Side-chain requirements of a minibinder against a DUF4878 domain-containing protein

An exposed strand edge offers backbone hydrogen bonds to a partner, but it cannot be approached without also meeting the side chains around it. At the site studied here, on a DUF4878 domain-containing protein from Bacteroidota, such a strand lay beside helices that mixed aromatic and aliphatic groups with charges of both signs. A binder therefore faced the problem of covering nonpolar surface while compensating the polar groups from which it displaced water.

The target sequence was: MRKTIVLLSLILVTSITFGQNSTDELTSKFFKMYESNTDEAFDFIFGTNKWMGENKDGTEKVKFQLREYANLMGEYNGFEKLTDKSLGKSLKVSVYLVKYDRQPLRFIFKYYKSKDEWMLYNLKFDENIDDEFDEIMKYDYLNGN

The starting design was a 74-residue minibinder: NSVEFDFRRRPDVSDAAFAAWRYLREEKGVDAKLALPPDEDRITFLVEDPAGTRRYRITAWREGDGAAYEIEEL

Co-folded model of the target and the binder:
Amino acid sequence: MRKTIVLLSLILVTSITFGQNSTDELTSKFFKMYESNTDEAFDFIFGTNKWMGENKDGTEKVKFQLREYANLMGEYNGFEKLTDKSLGKSLKVSVYLVKYDRQPLRFIFKYYKSKDEWMLYNLKFDENIDDEFDEIMKYDYLNGN
Amino acid sequence: NSVEFDFRRRPDVSDAAFAAWRYLREEKGVDAKLALPPDEDRITFLVEDPAGTRRYRITAWREGDGAAYEIEEL
Repeated sequence: MRKTIVLLSLILVTSITFGQNSTDELTSKFFKMYESNTDEAFDFIFGTNKWMGENKDGTEKVKFQLREYANLMGEYNGFEKLTDKSLGKSLKVSVYLVKYDRQPLRFIFKYYKSKDEWMLYNLKFDENIDDEFDEIMKYDYLNGN
Repeated sequence: NSVEFDFRRRPDVSDAAFAAWRYLREEKGVDAKLALPPDEDRITFLVEDPAGTRRYRITAWREGDGAAYEIEEL
């Protein structure tokens, strides 16, 4: 028998930066790529942040997990922005509905602007759109709607 | 059952398991399906090619601030 042991750790490398951009421009470009090739879309958006883009095992895992969801959910039918929130001038969160035949996915993009350019620092997607409905209904109920 | 990628977090056990599977696929040419088990401090699973002639045991565990994996050829 032969054993191979590998320790995963963080490694920092010099960055490649994109020109000045807005978060809406970045996210729109992501979904334009997503329509034709989801892997390229992820490579693009993770590439805005060198620490995400250089983590090939992490980025490949996200691509794999998305493809597994898509296999269960049918064809991609477009997207819709649900909400957009800023904290000061340097943090922004955007929530999107991504439509499939069987059900949607919820995508949450978190962006940070340390100097002149926005970079993605967190991406989350899941099936938890019902949690959004529950929070909306709870808010409306408590406020007399 | 969310998928979340954040550059600030350390690799977890699930990340190590995926890295081990990806190594077998890309470096050893093992064409096997992967079903990631639930997130635990230690996981073990088998990977084999469709012909069943190349079989491996992957173990992944939390180690320090990150995670590690071990591949054992059976």

All structures and binding effects described here were computed rather than measured. In the starting model, the binder's first strand paired with the target strand, and its first helix lay against the helical target segment from D57 to F64. Each design carried one script-chosen mutation and was compared with the baseline, meaning the best design up to that point.

The first design carried A67K, in the binder's fourth strand, where the alanine had no persistent contact with the target. Relative to the baseline, predicted affinity was greatly lowered. The variant could not be placed reliably on the target, so its contacts offered no explanation, although a long, charged side chain may have disturbed the binder's own packing.

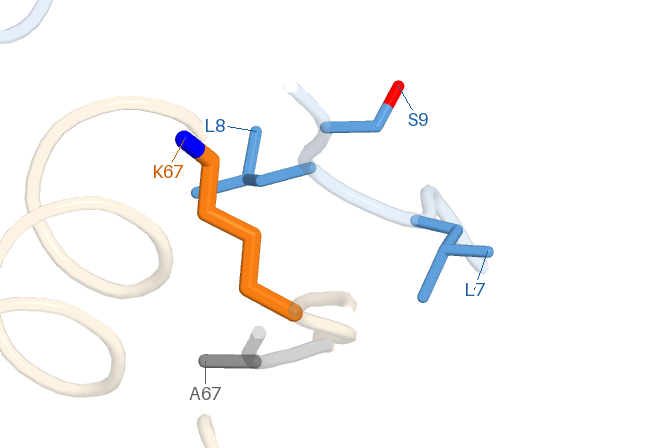
The A67K variant laid onto the baseline pose, with the old side chain in gray, the new one in orange, and target residues L7, L8 and S9 in blue. Dashes in these pictures mark polar contacts in a single prediction; the text goes by what most predictions agree on, which may be fewer bonds.

A16Y enlarged an alanine in the binder's first helix that made no regular contact with the target. With this mutation, the binder was predicted to grip the target less well. The tyrosine found no lasting partner either, and the contacts did not account for the decline.

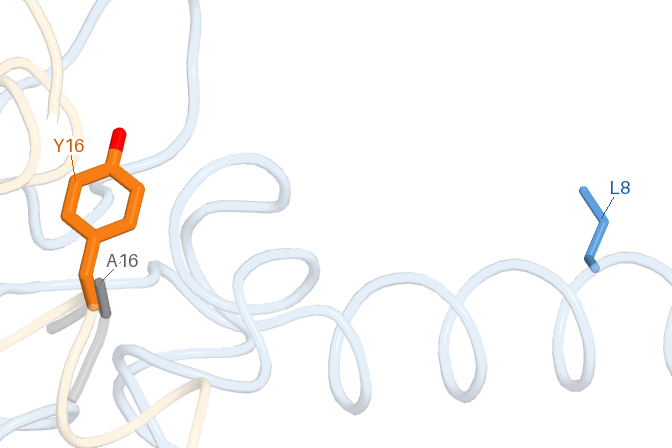
The A16Y mutation, shown with target residue L8.

Y69K replaced a tyrosine in the binder's fourth strand that did not consistently touch the target. The prediction was a large reduction in binding, and no dependable bound arrangement emerged. The aromatic ring may have supported the binder's fold in a way that lysine could not.

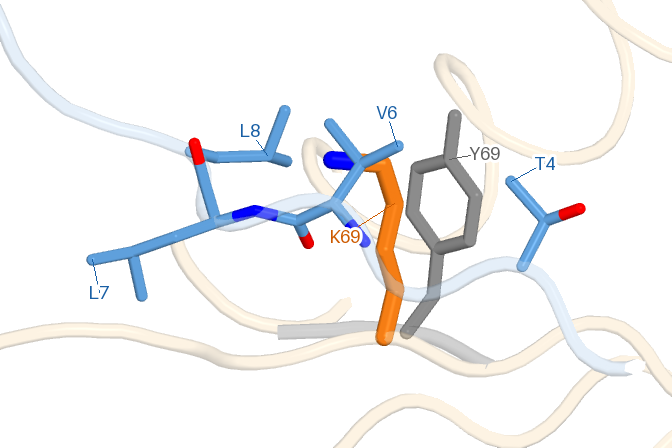
The Y69K variant laid onto the baseline pose, with target residues T4, V6, L7 and L8.

L46T altered the binder's second strand, at a leucine with no sustained target contact. This mutation greatly improved the computed affinity, and the design became the baseline. The threonine did not engage the target either, so direct contacts could not explain the gain. Threonine is β-branched and well suited to strands, and it may have acted through the sheet that presented the binding strand.

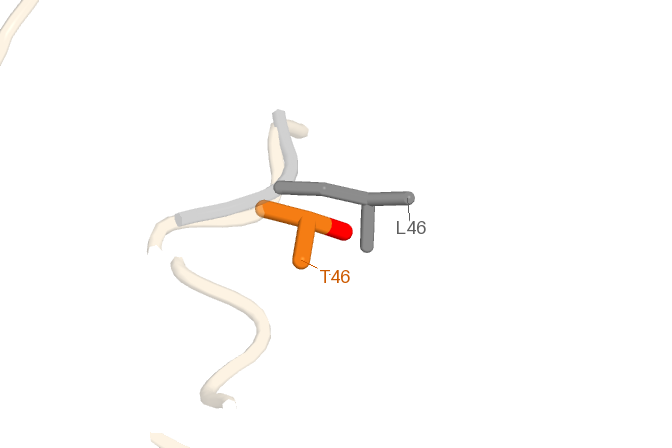
The L46T mutation, with no target residue close enough to be drawn.

F5L changed a first-strand residue whose ring rested against target F46, M52, N55, G58, T59 and V62, and whose backbone was hydrogen-bonded to that of target L123. According to the structural model, the mutation sharply decreased binding. Leucine kept the backbone bond and most of the same neighbors but no longer reached N55. The smaller side chain probably filled this largely nonpolar hollow less completely than the flat ring had.

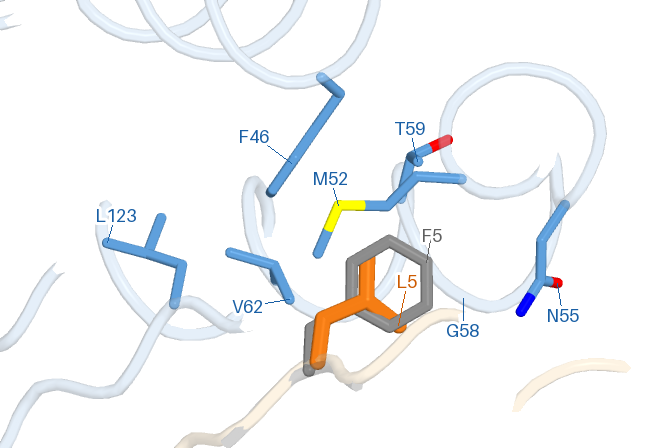
The F5L mutation among target residues F46, M52, N55, G58, T59, V62 and L123.

The next design introduced F18Y into the binder's first helix, where the phenylalanine lay against target E60, K61 and F64. Compared with the baseline, predicted affinity fell steeply, and the variant had no well-defined position on the target. The ring of F64 and the hydrocarbon stems of E60 and K61 may have formed a surface closely matched to phenylalanine, with little tolerance for an added hydroxyl.

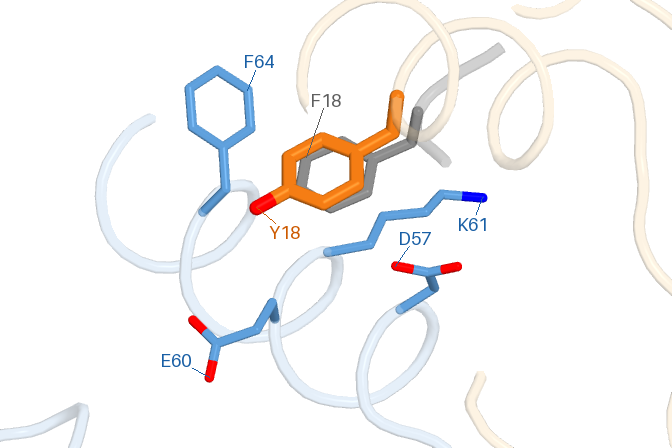
The F18Y mutation, with target residues D57, E60, K61 and F64.

V3I added a carbon to a first-strand valine that touched target V62, Q65 and F125 and paired with the F125 backbone. With isoleucine there, the binder was expected to hold the target far less well. The backbone pairing survived, but the V62 contact did not. Binder N1 exchanged its hydrogen bond to target Y69 for a backbone bond with E127, while binder S2 lost its packing against target K124 and its hydrogen bond to D126. The extra bulk seemed to have displaced the start of the strand.

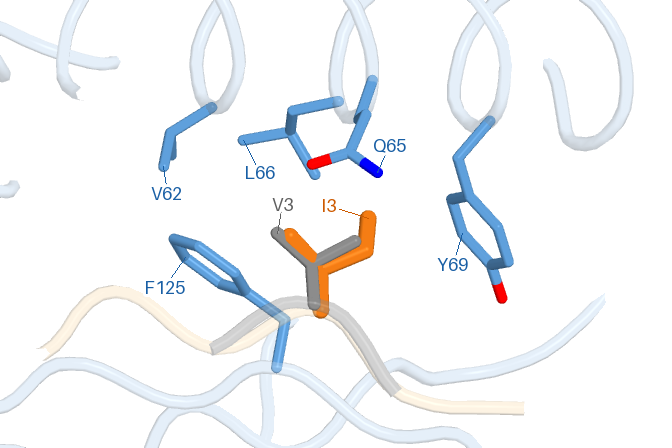
The V3I mutation, with target residues V62, Q65, L66, Y69 and F125.

A19G removed a methyl group in the binder's first helix that had rested on target D57. The prediction was enhanced binding, and G19 joined T46 in the baseline. Glycine only grazed D57, while binder D15 came to lie against target G58. Although glycine usually destabilizes a helix, losing the methyl may have let this one settle more closely onto the target.

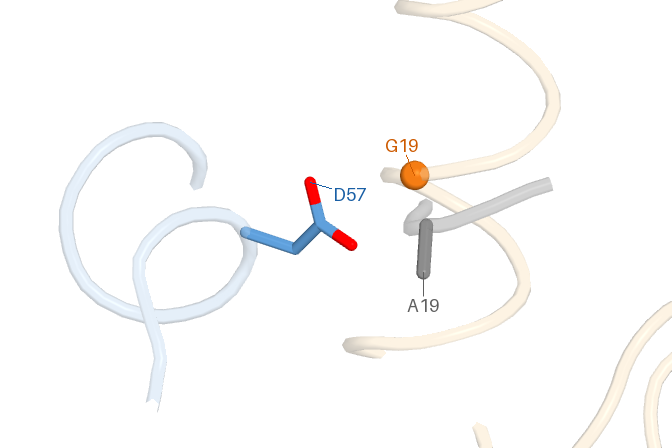
The A19G mutation beside target residue D57.

F7D placed a carboxylate in the loop after the binder's first strand. In the baseline, F7 was surrounded by target F46, N49, W51, M52, L120 and Y121, and its backbone bonded to that of Y121. The mutation severely weakened the modelled affinity. Aspartate kept the backbone bond and formed a hydrogen bond to N49, but lost F46, M52 and L120, and binder R8 left target Y121. Binder F5 picked up contacts with F46 and M52, which apparently could not offset putting a charge into a mostly hydrophobic pocket.

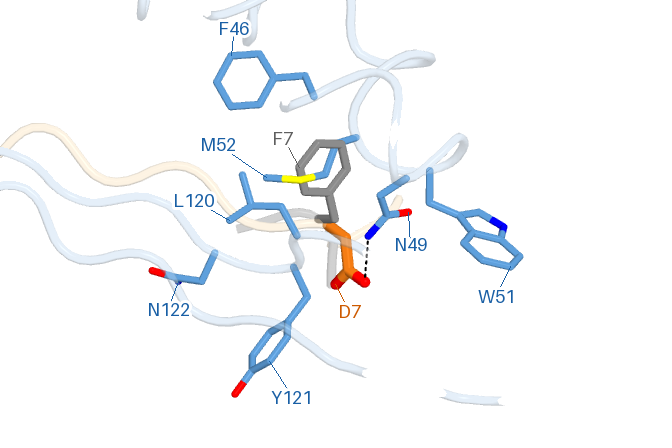
The F7D mutation among target residues F46, N49, W51, M52, L120, Y121 and N122.

F18L substituted an aliphatic side chain for the binder ring that met target E60, K61 and F64. In the model, binding decreased greatly, and no trustworthy complex was obtained. Hydrophobicity alone therefore seemed insufficient here, perhaps because leucine lacked the reach and flat face of phenylalanine.

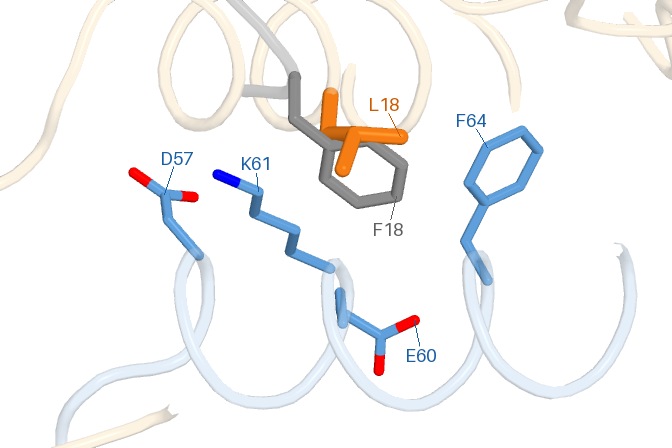
The F18L mutation, with target residues D57, E60, K61 and F64.

Another design carried F18M, offering a flexible, unbranched side chain in place of the ring against target E60, K61 and F64. Relative to the baseline, predicted affinity was much lower. Methionine touched D57, E60 and K61 but not F64. Elsewhere, binder F7 lost target F46 and L120, binder F5 gained F46 and M52, binder P11 left target N55, and binder R9 approached the like charge of target K61. Losing the aromatic contact with F64 may have let the binder shift across the site.

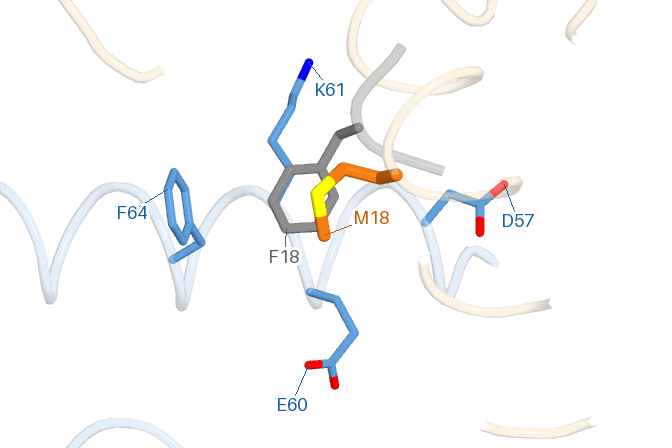
The F18M mutation, with target residues D57, E60, K61 and F64.

E4D shortened a first-strand glutamate that hydrogen-bonded to target N122 and lay along both N122 and K124. With this mutation, the binder's predicted grip was far weaker. Aspartate retained the hydrogen bond and the K124 contact, but neither it nor binder D6 still packed against N122, and binder F7 lost target L120. Binder F5 gained contact with target F46 and a backbone hydrogen bond to N122. Since the charge was unchanged, the likely causes were aspartate's shorter reach and its lower preference for strands.

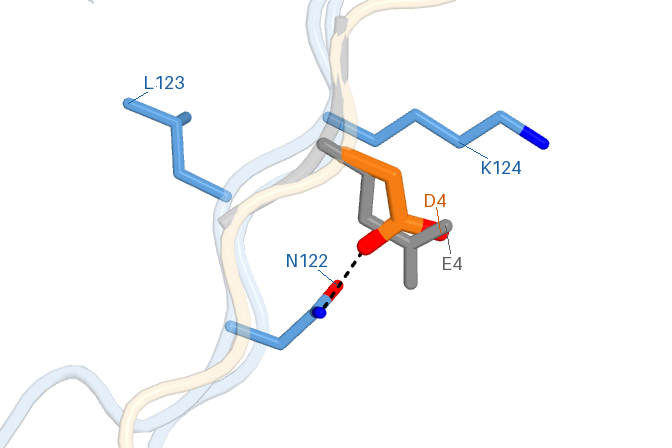
The E4D mutation, with target residues N122, L123 and K124.

S14I replaced a serine near the start of the binder's first helix that hydrogen-bonded to target K61. The calculation indicated strongly reduced binding and left the variant's placement uncertain. An isoleucine side chain cannot accept a hydrogen bond from lysine, and its branched bulk may also have suited the start of the helix poorly.

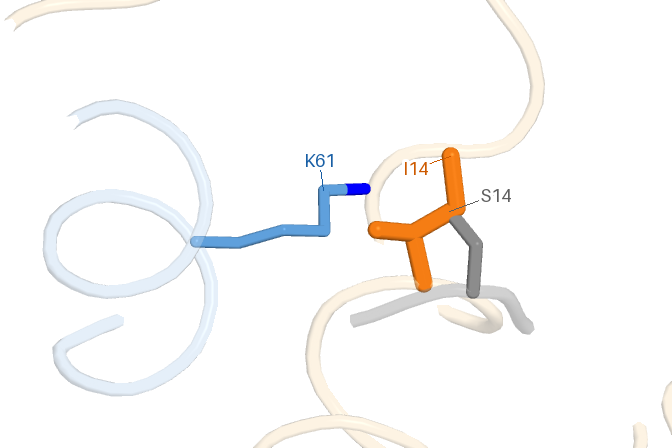
The S14I variant laid onto the baseline pose, with target residue K61.

R8K exchanged one positive side chain for another at a binder loop position that leaned on target Y121. The change markedly weakened the computed affinity. Lysine made no lasting target contact, binder D6 lost its hydrogen bond to target N122, and binder F7 lost target F46 and N49, although binder F5 gained F46 and M52. Arginine's flat guanidinium group can stack on a tyrosine ring, and such an interaction may have steadied the loop.

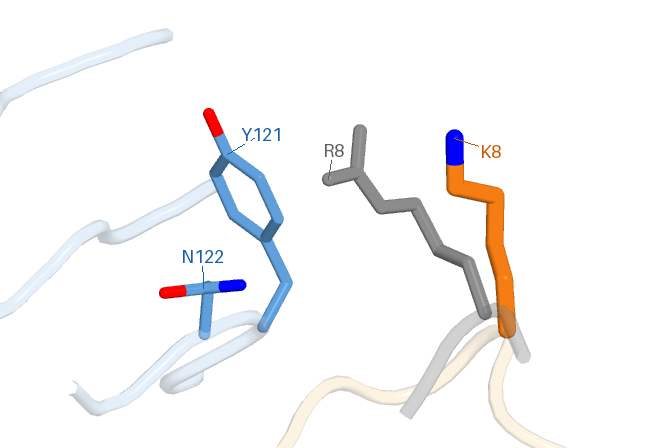
The R8K mutation, with target residues Y121 and N122.

D15Y altered a first-helix aspartate that formed a salt bridge with target K61, hydrogen-bonded to N55 and sat against G58. According to the model, binding decreased substantially. Tyrosine lay against G58 and K61 but made neither polar interaction. Binder F7 again lost target F46 and L120 as binder F5 gained F46 and M52, and binder P11 parted from N55. A compact carboxylate probably suited this spot because it could satisfy both the lysine and the asparagine without crowding the helices.

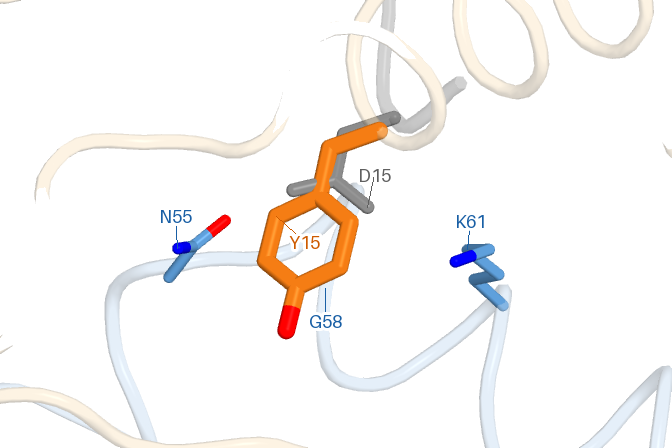
The D15Y mutation, with target residues N55, G58 and K61.

The next design carried D6M, at a first-strand aspartate that both touched and hydrogen-bonded to target N122. Against the baseline, predicted affinity dropped heavily. Methionine stayed in contact with N122 but lost the hydrogen bond, and binder F7 withdrew from target F46, N49 and M52 while binder F5 gained F46 and M52. The polar link may have helped to hold the neighboring F7 in its pocket.

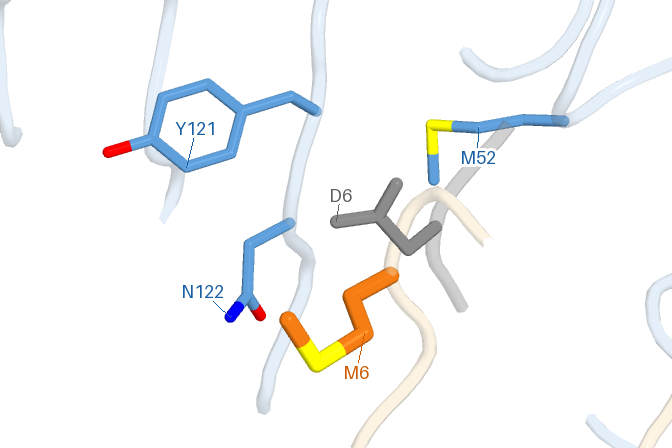
The D6M mutation, with the baseline binder laid onto the new pose and target residues M52, Y121 and N122 drawn.

F18Q put an amide in place of the binder ring that contacted target E60, K61 and F64. With glutamine, the binder was predicted to grip the target much more weakly, and its bound position could not be assigned with confidence. Taken with the tyrosine, leucine and methionine variants, this suggested that the position needed both an aromatic shape and a wholly nonpolar side chain.

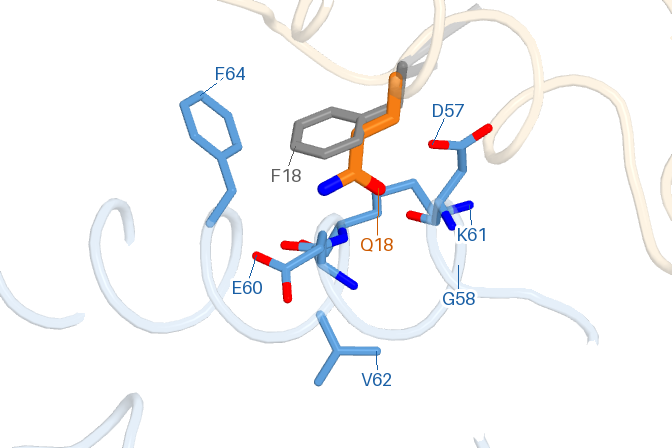
The F18Q variant laid onto the baseline pose, with target residues D57, G58, E60, K61, V62 and F64.

The best design overall was L46T+A19G, which had a confidently modelled interface and was predicted to bind far better than the starting design. Its sequence was: NSVEFDFRRRPDVSDAAFGAWRYLREEKGVDAKLALPPDEDRITFTVEDPAGTRRYRITAWREGDGAAYEIEEL

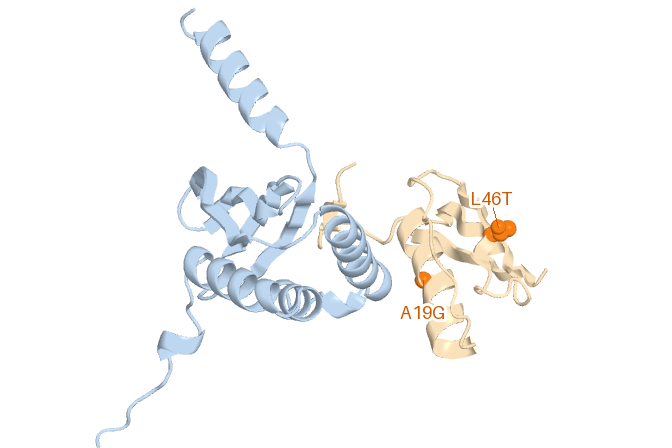
The whole final complex, with the target in pale blue, the binder in pale orange, and the changes at binder positions 46 and 19 as orange spheres.

The predictions favored a binder whose first strand and adjoining loop paired, through V3, F5 and F7, with the backbone of target F125, L123 and Y121. Phenylalanines at binder positions 5 and 7 filled the largely nonpolar surface beside that strand, another at position 18 met target F64, and valine suited position 3 better than a larger residue. Around these, the preferred binder residues were E4 and D6 for hydrogen bonds to target N122, R8 against target Y121, and the small polar S14 and D15 facing target K61.

The predictions disfavored replacing any of these phenylalanines, trading hydrogen-bonding side chains for bulkier hydrophobic ones, and placing lysine at binder position 67 or 69 or tyrosine at 16. Even the conservative V3I, E4D and R8K were costly in the models, so shape and length appeared to matter as well as chemical class. What the predictions favored for this target was to keep those contact residues intact and use smaller side chains at two other binder positions: threonine at 46, away from the interface, and glycine at 19, opposite target D57.